A methionine sits in a loop of our target, right after a glycine, offering a greasy side chain beside a stretch of accessible backbone. The target is a polymer-forming cytoskeletal protein from Caudoviricetes, and its partner is a helical minibinder of 89 residues.

Here is the target: MTSIDSYVQEAGTIDDNVNVVDGGSLVLGGMITGTLVVHQGGNATVNGMVSHLHVLSGGSAELAGTCTGTVTNEGNLRVVGVVSGSLTTAEGAHTSIAAGAIVDGRRH

And here is the starting binder: SMSKYELANKIVNAARELGEVEIVMKLVKIQKKMEKDKNMPASEVIKMFRKEIKKYKKEKKTKEADELGKKFNKLVKKYKKEQAEAAKN

Predicted starting complex, target first:
Amino acid sequence: MTSIDSYVQEAGTIDDNVNVVDGGSLVLGGMITGTLVVHQGGNATVNGMVSHLHVLSGGSAELAGTCTGTVTNEGNLRVVGVVSGSLTTAEGAHTSIAAGAIVDGRRH
Amino acid sequence: SMSKYELANKIVNAARELGEVEIVMKLVKIQKKMEKDKNMPASEVIKMFRKEIKKYKKEKKTKEADELGKKFNKLVKKYKKEQAEAAKN
């Protein structure tokens, strides 16, 4: 279990689940093989790859790269790139899907 | 310098920006292979992308397919140049 509570730029592989907690800010150019979980007060920008993305209430993320599995959004999410699996947005959460993003094999 | 994962994403995004959903999903399959084999060398990744894009160009024969090929070549050239510069240090 990896926790990020400060500004981190990661270009390599993290073979684990990753938690971006309050005060944390991740810019990922590499890969997370597990689930990237963005907690309240956390921020993530994914330019690389994640297997799964889970944005909790009060968390914020931008997916400009690829999620090879599923995305669950309970907070604030912008999708620019590709979600290979499903994208679920909880009631009260906000998902913005850019023109041309691909979610579950469908161009938006 | 650009990682192999960033290179892969830039190639996939080039296809996505051209509106070519079919090829995007084929390229994402390569990303899934990269996910399963973390030690896959960038040269192998590049080969897989090149094979899919070459096949796609041959099948479609459109301006968009040609443009994807050109963008792919530029991205690979940039990646290799950055890796060569990093190796000098």

Every structure and outcome we discuss is predicted by computation, and none is measured.

That methionine is target M49, and binder residues Y5 and Q31 both lie against it. The binder's first helix follows the glycine-rich loops around target G29, G48, G65 and G81. Its second helix runs from target I102 across T66 and T68 to M31. Each candidate is made from, and compared with, the best design so far, which we call the working design.

## Candidate 1: N9D and K38V

We begin with N9D and K38V together, and the predicted effect is strongly negative. In the starting binder, N9 on the first helix hydrogen-bonds to the backbone of target N47, G48 and T66, while the loop residue K38 forms a salt bridge with target D15. Aspartate lacks asparagine's hydrogen-bond donor, and valine cannot pair with a charge. Either loss could matter, but this candidate cannot be placed reliably on the target, so its contacts are unknown. We keep the starting design.

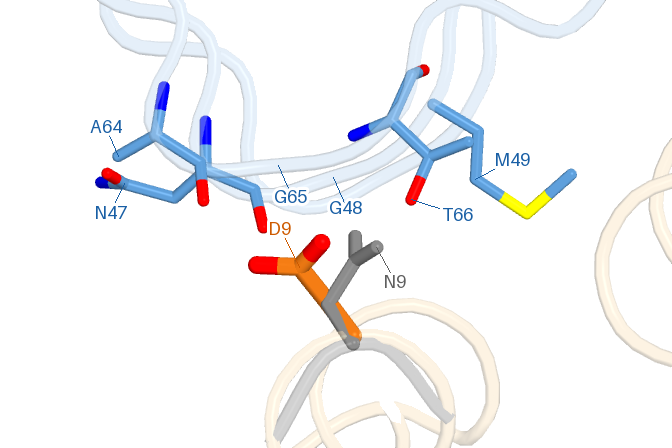
N9D laid onto the earlier pose near target N47, G48 and T66, with the old side chain gray, the new one orange and target residues blue. These views use one predicted model apiece and draw its polar contacts as dashes; the text counts only contacts that most of the models share.

## Candidate 2: K71E

K71E comes out about level in the prediction. Position 71 is on the binder's fourth helix, where neither lysine nor glutamate keeps in contact with the target. That probably explains why reversing the charge does so little, and K71 stays.

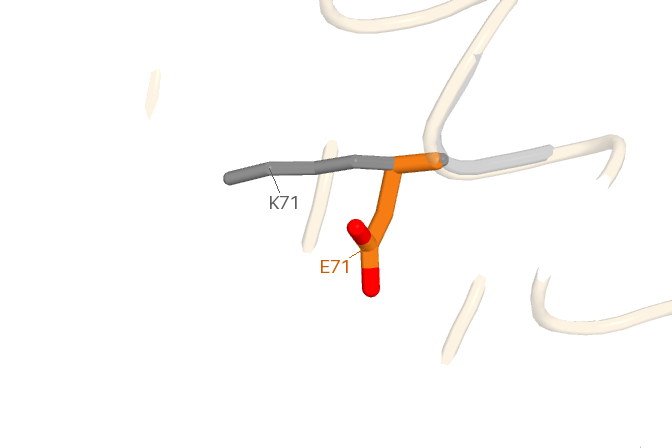
K71E, with no target residue close enough to draw.

## Candidate 3: N13F and E35D

Pairing N13F with E35D is expected to hurt. On the first helix, phenylalanine gives up N13's hydrogen bond to the backbone of target A64 and finds no lasting contact in return. On the second, the shorter aspartate still bonds to target S51 and T68 and touches M31, but no longer rests against S51. We cannot separate these costs, and we take neither substitution.

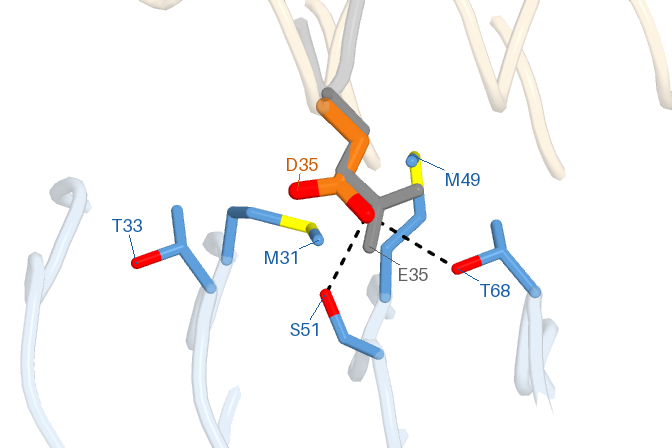
E35D among target M31, S51 and T68.

## Candidate 4: E6S and D37N

With E6S and D37N, the candidate comes out ahead in the prediction. E6, on the first helix, lies against target G29, which serine only grazes. Loop position 37 makes no lasting contact before or after. Elsewhere, binder V24 gains contact with target V82 and binder E35 with target M49, although hydrogen bonds to target G29 and S84 disappear. Shedding negative charge or bulk may help, but neither substitution is tested alone. Both enter the working design.

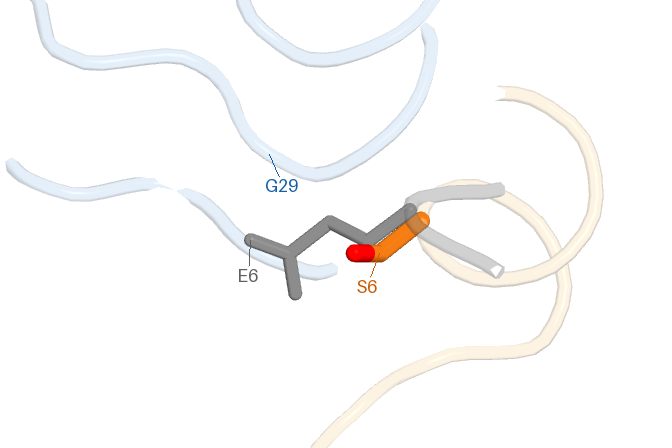
E6S beside target G29.

## Candidate 5: G69A

The predicted effect of G69A is neutral. Alanine generally suits a helix better than glycine does, but this fourth-helix position does not engage the target with either residue. We leave the glycine in place.

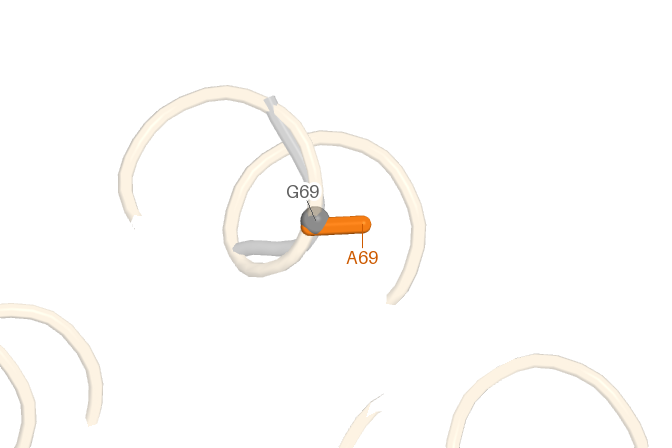
G69A, with no target residue within drawing range.

## Candidate 6: Y5F and R16S

Next come Y5F and R16S, which put the candidate far behind in the prediction. Both are on the first helix. Phenylalanine still covers target G30, M31 and M49, but has no hydroxyl to bond with target T13. Serine keeps the backbone bond to target G100 and the contact with I102, yet loses arginine's bond to the V80 backbone and its contact with G81. The missing hydroxyl, the shorter reach or both could be responsible, and we retain Y5 and R16.

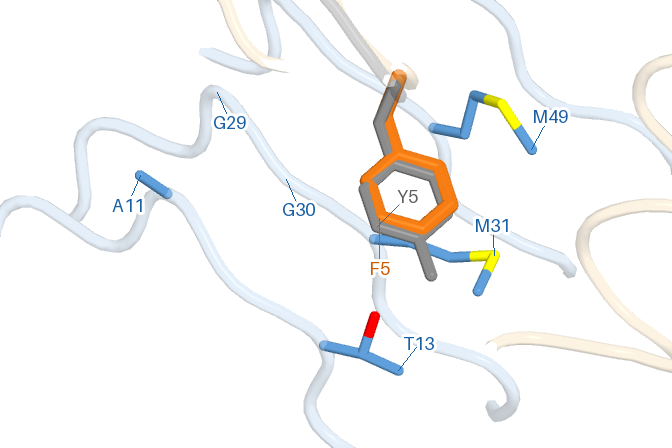
Y5F with target T13, G30, M31 and M49.

## Candidate 7: V12Y

V12Y, on its own, is expected to hurt badly. The first-helix valine only brushes target T66 and V82, which might suggest room to grow. With tyrosine, though, the prediction finds no dependable arrangement of the complex. A reasonable inference is that the ring is too large for the gap, so a light contact need not mean spare space. V12 stays.

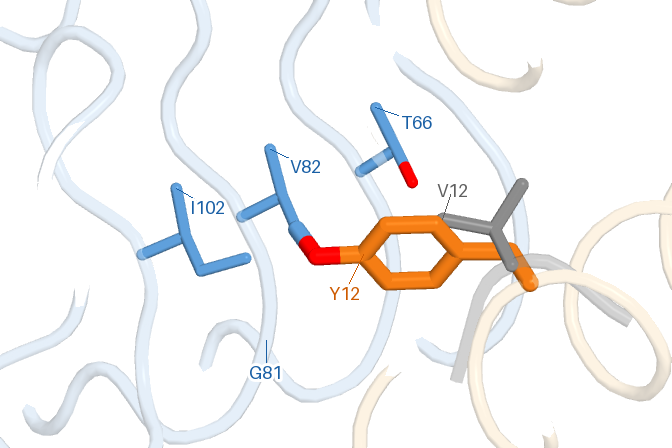
V12Y near target T66, G81, V82 and I102.

## Candidate 8: N9S

For N9S, the predicted effect is positive. In the working design, N9 bonds to target T66 and the backbone of N47. Serine bonds instead to the backbone of target G48, while still lying against it. Nearby, binder S3 and S6 gain hydrogen bonds to the backbone of target G29, although the second helix loses some packing. Perhaps a smaller, neutral side chain lets the start of the first helix settle against these loops. We carry S9 forward.

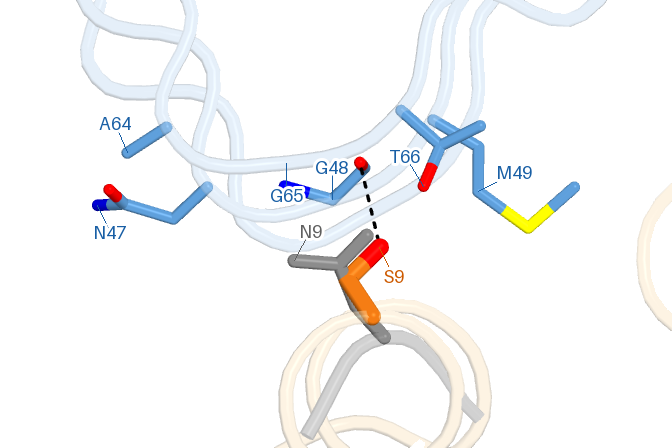
N9S beside target N47, G48 and T66.

## Candidate 9: N13D

N13D comes out behind in the prediction. Binder N13 hydrogen-bonds to the backbone of target A64, whereas aspartate hardly meets that residue. Binder E35 also loses its bond to target S51. Asparagine and aspartate are nearly the same size, so the likely problem is chemical: a carboxylate cannot donate to a backbone carbonyl. The phenylalanine we saw here earlier cannot donate either. We keep N13.

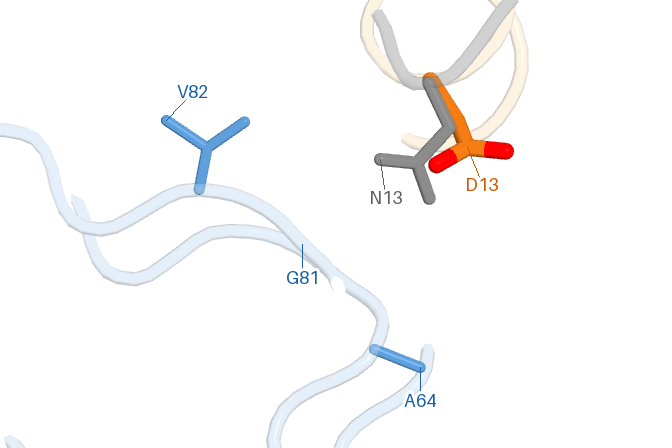
N13D near target A64, G81 and V82.

## Candidate 10: S6T

S6T is expected to help. Both residues bond through their own backbone to that of target G29, but where serine otherwise just rests against the glycine, threonine adds a hydrogen bond to its backbone. The branched side chain may hold its hydroxyl in a more useful orientation. T6 joins the working design.

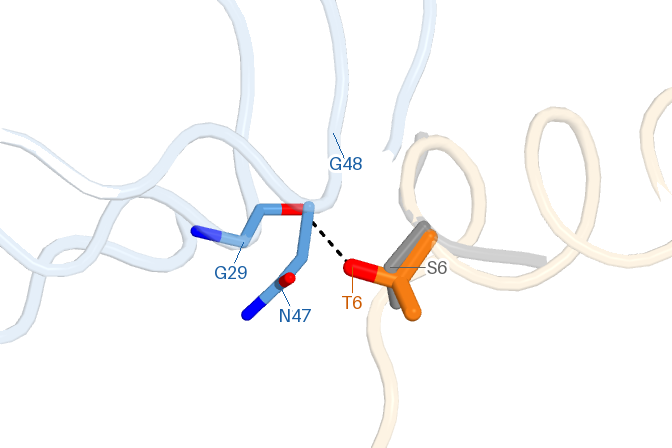
S6T with target G29, N47 and G48.

## Candidate 11: K32M

K32M leaves the prediction essentially unchanged. On the second helix, methionine lies against target T68 just as lysine does, but drops the hydrogen bond to target S84. That bond therefore seems dispensable. With nothing gained, K32 remains.

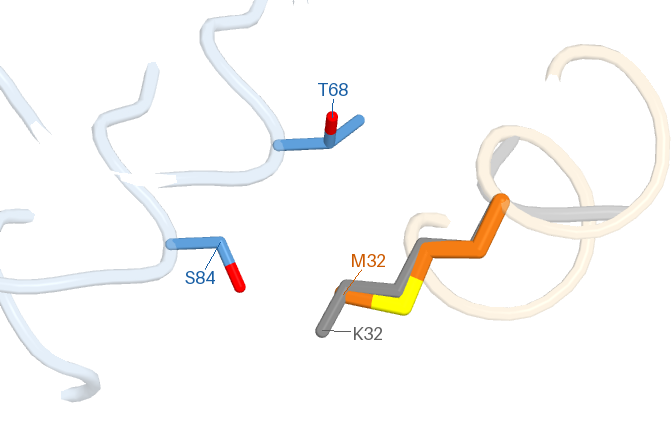
K32M beside target T68 and S84.

## Candidate 12: R16K

With R16K, the predicted result is roughly a tie. Lysine keeps the bond to the backbone of target V80 and still lies along G81, G100 and I102, while losing the G100 bond and the A101 contact. Notice that it preserves the V80 and G81 contacts that serine gives up, which suggests that either long, positive side chain can serve. We continue with R16.

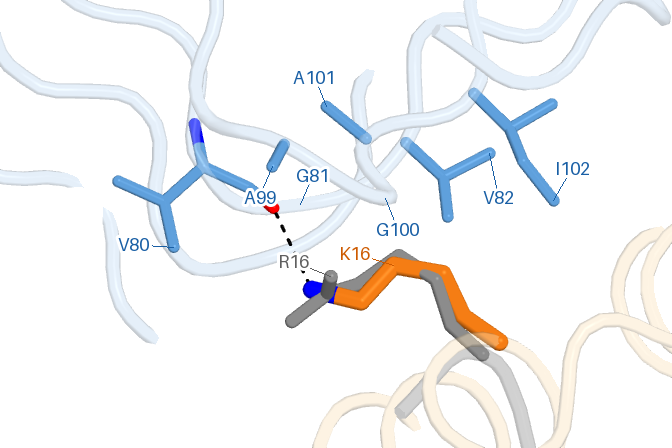
R16K among target V80, G81, G100 and I102.

## Candidate 13: V28S

The predicted effect of V28S is negative. This second-helix valine skims target V82 and S84, and serine skims only S84. Other contacts shift both ways: binder S9 gains a bond to target T66, while binder T6 loses its backbone-to-backbone bond with target G29. Such light contacts explain little, though serine is less hydrophobic and may support the interface less well. V28 is retained.

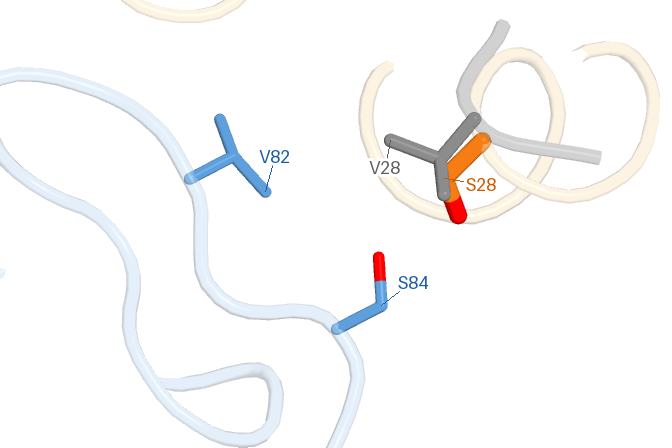
V28S near target V82 and S84.

## Candidate 14: V21Y and M25Q

Together, V21Y and M25Q fall behind in the prediction. Both sit on the second helix. Tyrosine meets the same target residues as valine, I102 and R107, so its bulk brings no new partner. Glutamine keeps only a trace of methionine's contact with target G105. This patch may prefer aliphatic side chains, but we cannot say which substitution carries the cost. Neither is kept.

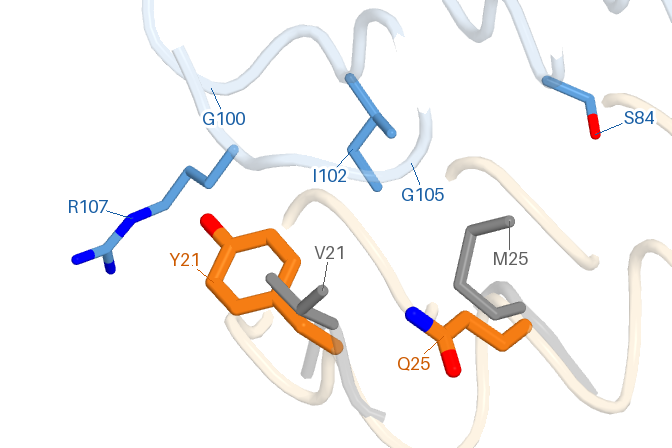
V21Y and M25Q with target I102, G105 and R107.

## Candidate 15: S9N and Q31M

Restoring asparagine with S9N, alongside Q31M, is expected to hurt. N9 bonds to target G48 and T66, but binder S3 and T6 each lose a bond to the backbone of target G29. On the second helix, methionine preserves Q31's packing against target M49 and T66 without its hydrogen bond to T66. The result fits the earlier preference for serine at position 9, although Q31M may contribute. We stay with S9 and Q31.

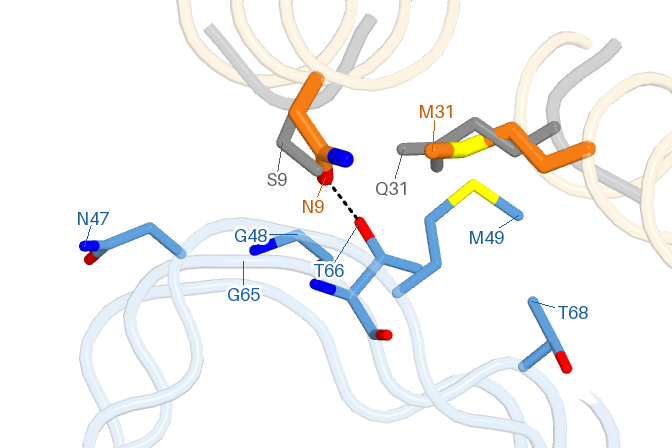
S9N and Q31M around target G48, M49 and T66.

## Candidate 16: I23E

I23E comes out ahead in the prediction. Neither residue at this second-helix position holds a contact with the target, so there is no direct explanation. Along the same helix, binder V24, M25 and E35 gain contacts with target V82, S84 and M49 respectively, while binder K32 loses its bond to target S84. Glutamate may subtly change how the helix sits. We adopt E23.

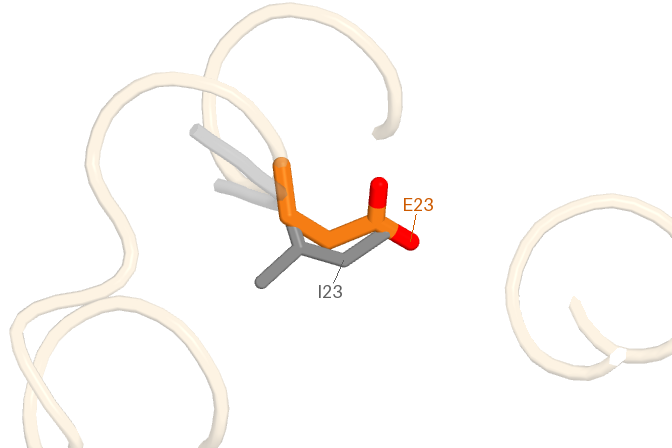
I23E, with no target residue near enough to appear.

## What the predictions favor

That last candidate is the best overall. It carries E6T (by way of serine), N9S, I23E and D37N, and comes out far ahead of the start, with a confidently predicted interface.

Here is its sequence: SMSKYTLASKIVNAARELGEVEEVMKLVKIQKKMEKNKNMPASEVIKMFRKEIKKYKKEKKTKEADELGKKFNKLVKKYKKEQAEAAKN

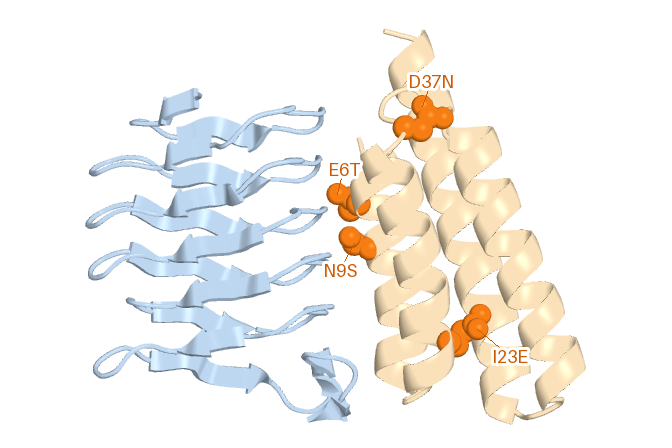
The final complex, with the target pale blue, the binder pale orange and the side chains that differ from the start as orange spheres.

So what does this target want? Along the binder's first helix, the predictions favor hydrogen-bond donors sized to fit the target's loop backbone. That means threonine at 6 for target G29, serine at 9 for target G48, and asparagine at 13 for target A64. Position 16 suits a long, positive residue, arginine or lysine, reaching target V80 and I102. Binder Y5 covers target M31 and M49 while bonding to T13.

On the second helix, the favored design sets hydrophobic V21 and V24 against target I102 and keeps M25 and V28. Binder Q31 and E35 both rest on target M49 and bond to target T66 and T68 respectively. Just beyond them, binder K38 pairs with target D15, though that pairing is never tested alone.

The predictions argue against a bulky ring at binder position 12, aspartate at 13 and serine at 28. Less certainly, because these substitutions come in pairs, they also discourage aspartate at 9, a short residue at 16 and removing the polar groups at 5, 31 or 38. Above all, they favor compact, neutral side chains where the first helix meets the glycine-rich loops, with longer ones reserved for partners farther away.